User: How can a binder grip a mostly helical surface where charged and polar side chains surround a few nonpolar ones, when burying a charge means stripping away its water? The target is a DUF3870 domain-containing protein from Bacillota, possibly just one domain of it, and the binder is a nanobody.

Target: MGQHETIYIVGNAKAGQNNPITLNYGQFFIAFVVHRETGEILECGASVMLDVTNRFIRQLFVGKSMETSPFEVQKELEARYFGSSQKAILTAFKDAQRKFNLYKQGEKVDLQGI

Starting nanobody: ELQLVESGGGLVQAGGSLTVSCAASGDISSALLMGWSRQAPGKERELVAEIFSSGTINYADTVKGRFTISRDNAKNTLYLQMNSLKPEDTAMYYCAADLVTDDGEDEDHWGQGTQVTVSG

Co-folded model of the target and the binder:
């Protein structure tokens, strides 16, 4: 029952005017497909132009979960991802974690933003 | 503006116990996570423990089974109970809160730290 056991969460990173990977008025985001009970990340895709970048981001996250420490993700990004979106990736993940926590608590998840 | 103030540090004998506290000046109930990091002289800051808003807790391997993190949202306070202390636990202990707003802004907040010194 893979499909009804999963949920779709978009994690946003509000980019300032200085974020070179987004348009001047756009936002960076990562969409996650996660198991609704455990938060395991089964699929993800980021708002990036290059397929190689999106493949790396998928490799980074698939198999982790919404309960993975953001400090673990930060350390991996700092060691392996040498691009200007490094912080945006971390922020988008943290935003997805926040939304998963609200979902698990039965609270309203804000669907504004990206 | 959220401010974090640590307290409860001090000198303690090896094998002893100590609790450090982190008082927040603002509402922390919406924080994604709060946690403790530490920095010994000449070393990089390292994560000690963190607690998510969901209640999920992570510990560094070096402190598992000895340290306990908890938070009291009504008092806006985070705690770290440290048992079976070792000289290598000597460090400045920092409280941190990670607030990600519903529009995707990431705000990291840190306290000034409290010194824990383990003798023996």
């Amino acid at each position: 029952m893979g499909q009804h056991e999963t949920i779709y969460i978009v994690g946003n990173a509000k980019a300032g005017q200085n974020n070179p990977i987004t348009l001047n008025y756009g936002q960076f985001f990562i969409a996650f497909v996660v198991h609704r009970e455990t938060g395991e990340i089964l699929e993800c895709g980021a708002s990036v132009m290059l397929d190689v970048t999106n493949r790396f981001i998928r490799q980074l996250f698939v198999g982790k979960s919404m309960e993975t420490s953001p400090f673990e993700v930060q350390k991996e990004l700092e060691a392996r991802y040498f691009g200007s979106s490094q912080k945006a990736i971390l922020t988008a993940f943290k935003d997805a974690q926040r939304k998963f926590n609200l979902y698990k608590q039965g609270e309203k998840v804000d669907l504004q933003g990206i | 503006e959220l401010q974090l103030v640590e307290s409860g540090g001090g000198l303690v004998q090896a094998g002893g116990s100590l609790t450090v506290s982190c008082a927040a000046s603002g509402d922390i109930s919406s924080a994604l996570l709060m946690g403790w990091s530490r920095q010994a002289p000449g070393k990089e800051r390292e994560l000690v423990a963190e607690i998510f808003s969901s209640g999920t807790i992570n510990y560094a391997d070096t402190v598992k089974g000895r340290f306990t993190i908890s938070r009291d949202n009504a008092k806006n306070t985070l705690y770290l109970q440290m048992n079976s202390l070792k000289p290598e636990d000597t460090a400045m202990y920092y409280c941190a809160a990670d607030l990600v707003t519903d529009d995707g802004e990431d705000e990291d907040h840190w306290g000034q730290g409290t010194q824990v010194t383990v003798s023996g």

Advisor: Polar groups need partners to replace that water, and nonpolar surfaces need to fit together. Every structure and outcome here is computed by a model that predicts complexes and assesses their interfaces; nothing is measured. Numbering is sequential along each chain, not by an antibody scheme. Each round edits the best nanobody so far, the parent sequence.

User: What comes of Leu32 to Ile and Met34 to Val, both in CDR1?

Advisor: The result is a better predicted binder. Ile32 rests against the target's Lys94, Gln97 and Arg98, as leucine does, while neither side chain at 34 keeps a steady hold on the target. Elsewhere, binder Ser54 gains a hydrogen bond to target Glu67, and binder Asp102 a salt bridge to target Arg98. The loops may settle differently, though neither edit can be credited alone. Both enter the parent sequence.

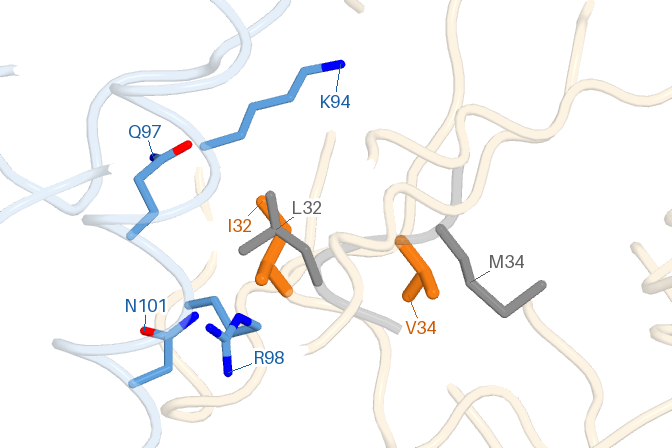
Leu32 to Ile and Met34 to Val, with old side chains gray, new ones orange, and target Lys94, Gln97 and Arg98 blue. The close-ups each come from a single predicted structure, whose polar contacts are dashed; the text goes by what most predictions agree on, which may be fewer bonds.

User: What about Ser53 to Arg in CDR2, with Val100 to Ala and Asp103 to Glu in CDR3?

Advisor: That is a far poorer predicted binder, with no reliable placement on the target. In the parent sequence, which stays, Ser53 hydrogen-bonds to target Asn101, Val100 lies against target Lys94 and Asp95, and Asp103 touches target Lys14. Arginine may crowd its site and alanine may leave a gap, but the effects cannot be separated.

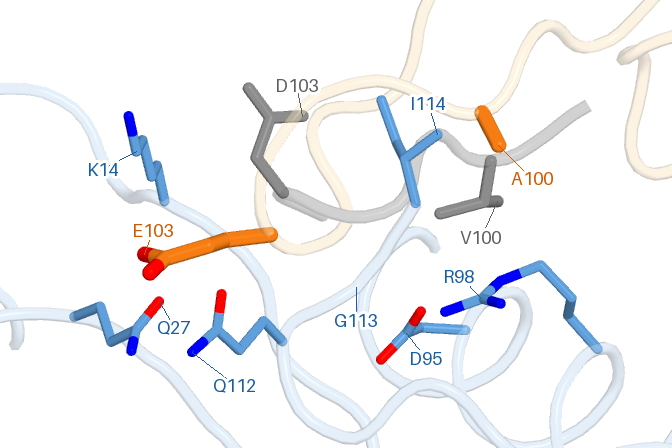
Asp103 to Glu and Val100 to Ala, with target Lys14, Gln27, Asp95 and Arg98.

User: And Phe52 to Gln in CDR2, with Val100 to Leu and Gly104 to Asn in CDR3?

Advisor: Together they make a much poorer predicted binder and are dropped. The Phe52 ring ordinarily leans on target Glu67, and Gly104 skims the target around Lys14. Losing the ring while enlarging residues 100 and 104 could spoil the fit, although the modelled complex is too uncertain to show how.

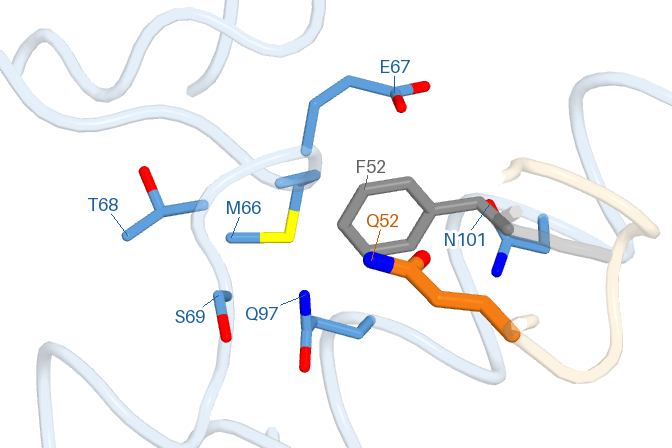
Phe52 to Gln, with target Glu67, Ser69, Gln97 and Asn101.

User: How does a round with Ile32 to Leu, Thr56 to Ser in CDR2 and Asp98 to Leu in CDR3 turn out?

Advisor: It yields a better predicted binder, and all three edits carry forward. Residue 98 trades a salt bridge with target Lys94 for contact with target Phe71. Covering an aromatic ring with leucine may be worth more than the ion pair, especially as binder Asp106 and Asp108 also pair with that lysine. The edit is not isolated, however. Leu32 keeps the same neighbours, Ser56 preserves the hydrogen bond to target Glu67, and binder Asn58 gains one to that glutamate's backbone. The contacts gained in the first round disappear.

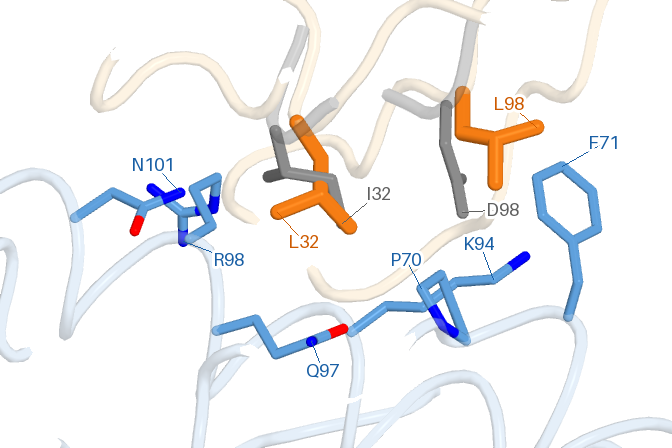
Ile32 to Leu and Asp98 to Leu, with target Pro70, Phe71, Lys94, Gln97 and Arg98.

User: Suppose CDR3 takes Leu98 to Asp, Asp102 to Ser and Asp108 to Asn?

Advisor: A far poorer predicted binder results, so the parent sequence stands. Asp98 regains its salt bridge to target Lys94 but leaves target Phe71, and neutral Asn108 loses its own bridge to that lysine. Residue 102 only grazes the target either way. This fits a preference for leucine at 98, though the lost charge at 108 could matter as much.

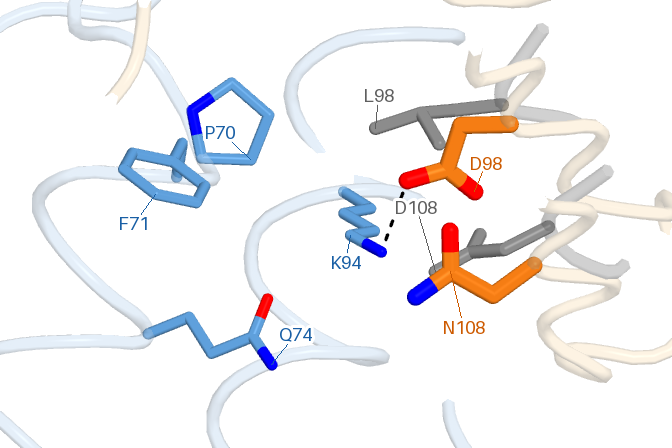
Leu98 to Asp and Asp108 to Asn, with target Pro70, Phe71 and Lys94.

User: What do Ser54 to Pro in CDR2 and Asp103 to Ser do?

Advisor: They give a much poorer predicted binder with no dependable bound arrangement, and neither is kept. In the parent sequence, Ser54 touches target Asn101, and Asp103 forms a salt bridge with target Lys14. Proline restricts the backbone and serine removes the charge, so either could be responsible.

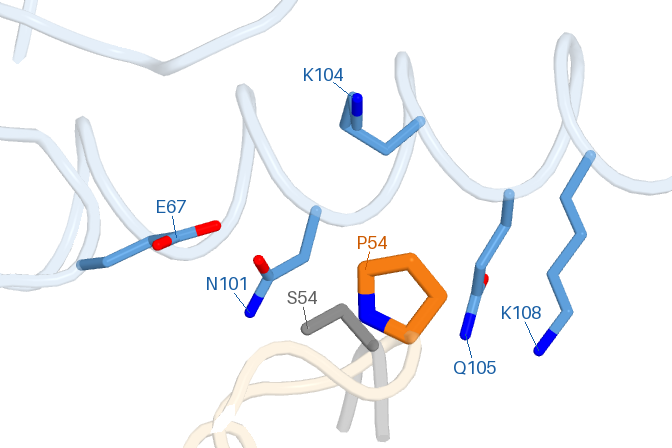
Ser54 to Pro, with target Glu67, Asn101 and Gln105.

User: What about Phe52 to Thr alone?

Advisor: This single edit makes a far poorer predicted binder and is discarded. Phe52 lies against target Glu67 and Pro70, whereas the threonine variant cannot be placed with confidence. Aromatic faces pair well with proline rings, and a short, branched side chain probably cannot cover the same surface.

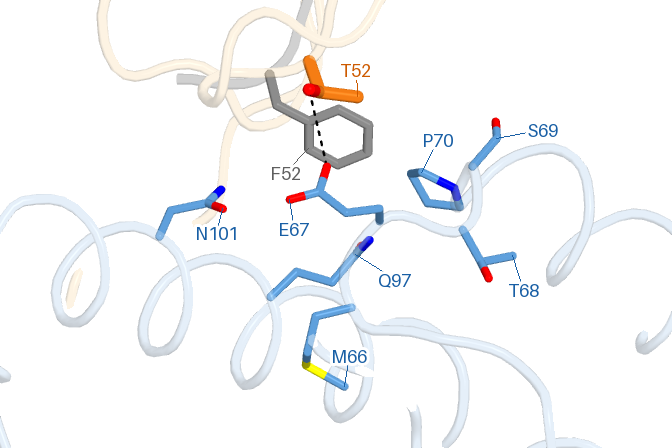
Phe52 to Thr, with target Glu67, Pro70, Gln97 and Asn101.

User: And Glu50 to Ala, in CDR2?

Advisor: The variant is a much poorer predicted binder, so Glu50 stays. The glutamate touches target Ser69 and hydrogen-bonds to it. Alanine offers neither the reach nor a side-chain acceptor, and no convincing complex emerges, suggesting that this polar contact helps position the nanobody.

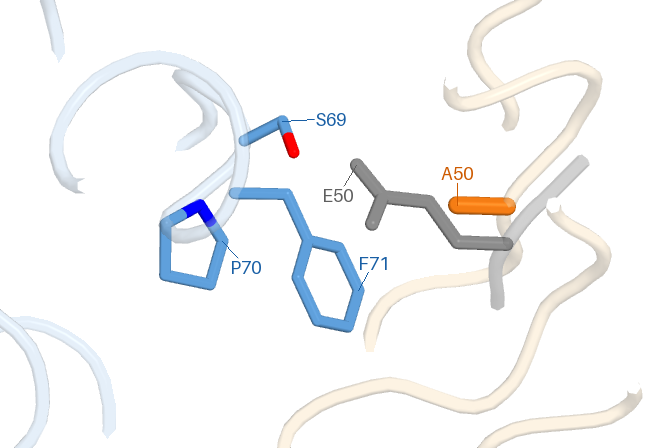
Glu50 to Ala, with target Ser69, Pro70 and Phe71.

User: How does Ser56 to Asn fare?

Advisor: It is a poorer predicted binder and is not retained. Serine hydrogen-bonds to target Glu67, which asparagine scarcely reaches. Threonine also makes that bond, so a hydroxyl close to the backbone seems to suit the geometry better than an amide.

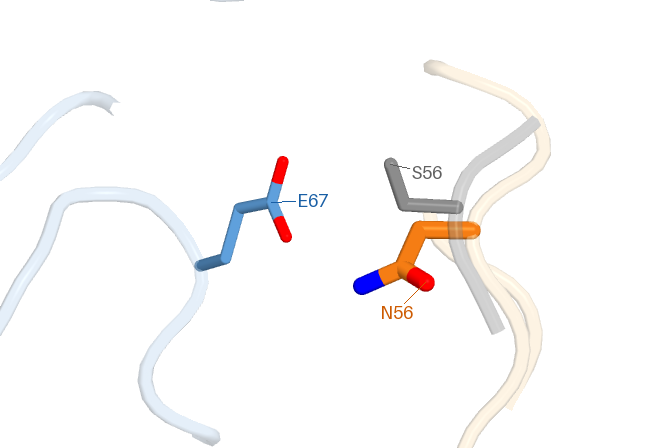
Ser56 to Asn, with target Glu67.

User: What happens with Asn58 to Thr in CDR2, plus Ala96 to Val and Leu98 to Phe in CDR3?

Advisor: This round produces a far poorer predicted binder, leaving the parent sequence unchanged. There, Asn58 bonds to the backbone of target Glu67, while Leu98 meets target Phe71 and Ala96 just brushes it. Threonine may be too short for the bond, or two larger side chains may crowd the ring. The variant's position is too doubtful to tell.

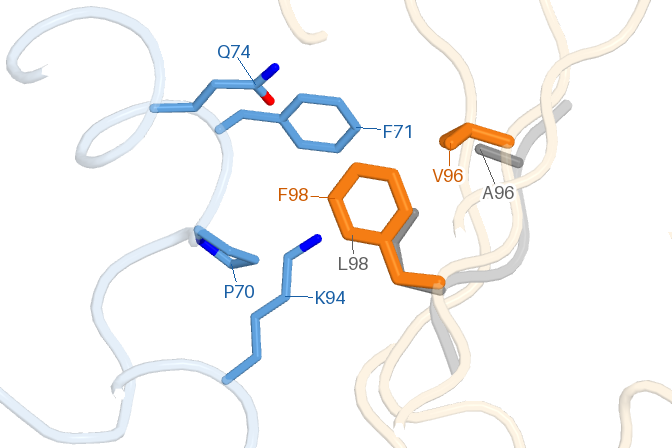
Leu98 to Phe and Ala96 to Val, with target Pro70, Phe71, Gln74 and Lys94.

User: And if Leu98 to Phe comes with Ser56 to Thr and, in CDR3, Glu105 to Tyr?

Advisor: That too is a much poorer predicted binder, and it is set aside. Phe98 reaches target Pro70, Phe71 and Lys94, and Thr56 keeps the bond to target Glu67. Tyr105 lies along target Lys14, Ala15 and Gly16 with a backbone hydrogen bond, but gives up glutamate's salt bridge to that lysine. The lost charge or the bulk at 98 may be costly. Yet new salt bridges appear elsewhere, so the contacts do not readily explain such a large decline.

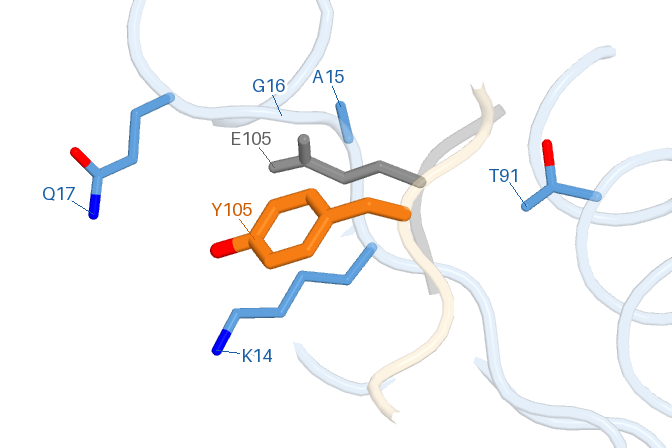
Glu105 to Tyr, with target Lys14, Ala15 and Gly16.

User: What of Leu33 to Phe in CDR1 and Thr101 to Ser in CDR3?

Advisor: The pair makes a far poorer predicted binder, without a trustworthy complex, and is not kept. Leu33 nestles against target Pro70 and Phe71, while Thr101 hardly meets the target. Crowding by the larger ring is a plausible cause, though not an isolated one.

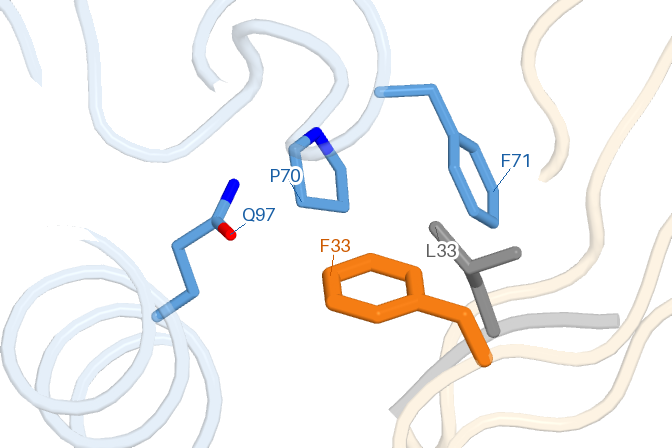
Leu33 to Phe, with target Pro70, Phe71 and Gln97.

User: What does Leu32 to Gln do by itself?

Advisor: It leaves a much poorer predicted binder whose placement is uncertain, so leucine remains. Leucine and isoleucine both sit against target Lys94, Gln97 and Arg98. Those side chains have polar tips but hydrocarbon stems, which probably form a nonpolar seat ill suited to an amide.

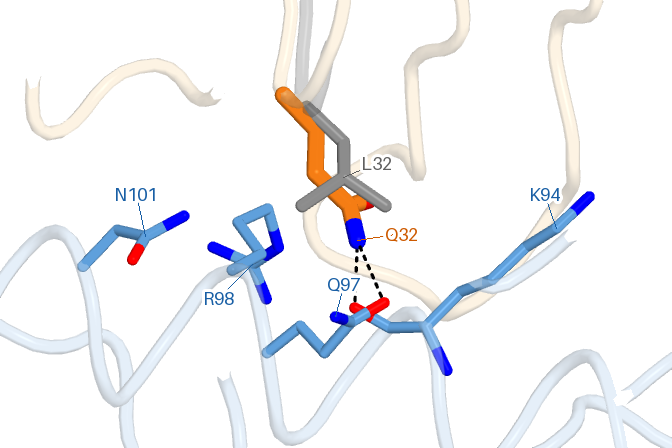
Leu32 to Gln, with target Lys94, Gln97 and Arg98.

User: And Ser54 to Gly?

Advisor: With glycine the nanobody is a better predicted binder, and it becomes the parent sequence. Where serine rests against target Asn101, glycine hydrogen-bonds to it through the backbone. Binder Phe52 gains contact with target Gln97, and binder Val100 with target Arg98, although binder Ser53 loses its bonds to target Asn101 and Gln105. Glycine's flexibility may let the loop settle closer, which also fits the decline in the round containing rigid proline here.

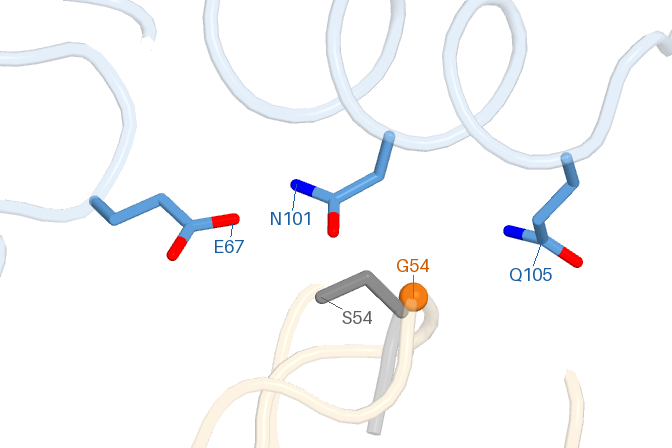
Ser54 to Gly, with target Glu67, Asn101 and Gln105.

User: How about Phe52 to Tyr with Thr101 to Gln?

Advisor: These make a far poorer predicted binder with no clear binding mode, and both are dropped. Phe52 now sits among target Glu67, Pro70, Gln97 and Asn101, where an added hydroxyl may lack room. Thr101 only skims target Asp95 and Arg98, but a longer glutamine could also interfere.

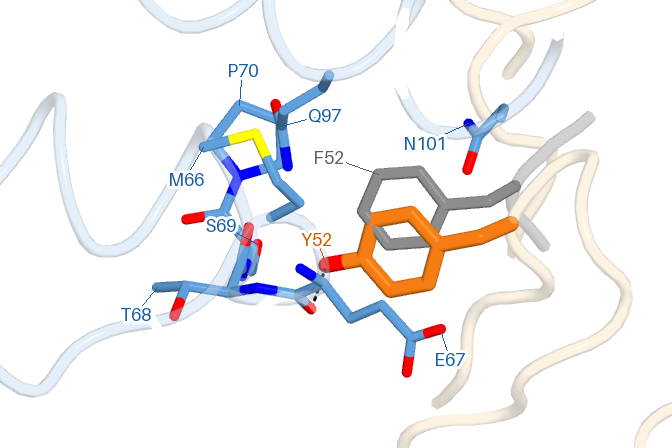
Phe52 to Tyr, with target Glu67, Pro70, Gln97 and Asn101.

User: What follows from Leu32 to Asp and Asn58 to Lys?

Advisor: The outcome is a much poorer predicted binder that cannot be reliably positioned, so the parent sequence holds. Aspartate might seem a match for target Lys94 and Arg98, but like glutamine it removes the nonpolar surface that leucine presents to them. Lysine may also forfeit Asn58's bond to the backbone of target Glu67.

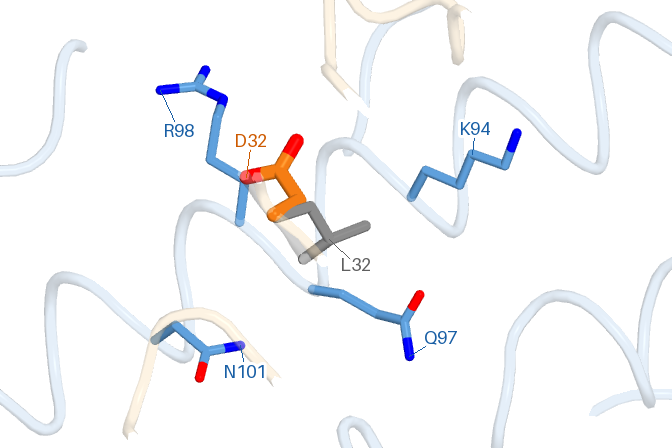
Leu32 to Asp, overlaid on the parent sequence's pose, with target Lys94, Gln97 and Arg98.

User: Which design is best overall?

Advisor: It is the one carrying Met34 to Val, Ser54 to Gly, Thr56 to Ser and Asp98 to Leu. It is a far better predicted binder than the starting nanobody, with a confidently modelled interface.

Its sequence: ELQLVESGGGLVQAGGSLTVSCAASGDISSALLVGWSRQAPGKERELVAEIFSGGSINYADTVKGRFTISRDNAKNTLYLQMNSLKPEDTAMYYCAALLVTDDGEDEDHWGQGTQVTVSG

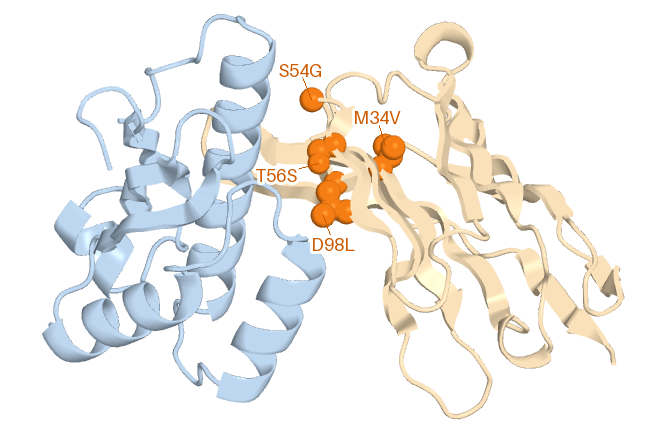
The whole final complex, with the target pale blue, the binder pale orange and side chains that differ from the start as orange spheres.

User: So what does this target want from a binder?

Advisor: The predictions favor a nonpolar core: leucines at binder positions 33 and 98 over target Pro70 and Phe71, with framework Leu47 and Trp110 also against that phenylalanine. They favor Phe52 beside the target's proline, and an aliphatic residue at 32, together with Val100, against the stems of target Lys94 and Arg98.

Around that core, they favor binder Glu50 bonding to target Ser69, a small hydroxyl at 56 and Asn58 engaging target Glu67, and glycine at 54 beside target Asn101. An acidic CDR3 completes the modelled interface, with Asp103 and Glu105 pairing with target Lys14, Asp106 with target Lys87 and Lys94, and Asp108 with target Lys94.

Single edits argue most clearly against glutamine at binder position 32, alanine at 50, threonine at 52 and asparagine at 56. Combined edits suggest, less firmly, avoiding aromatic bulk at 33 and 98, tyrosine at 52, proline at 54, and removal of the CDR3 acids at 103, 105 and 108.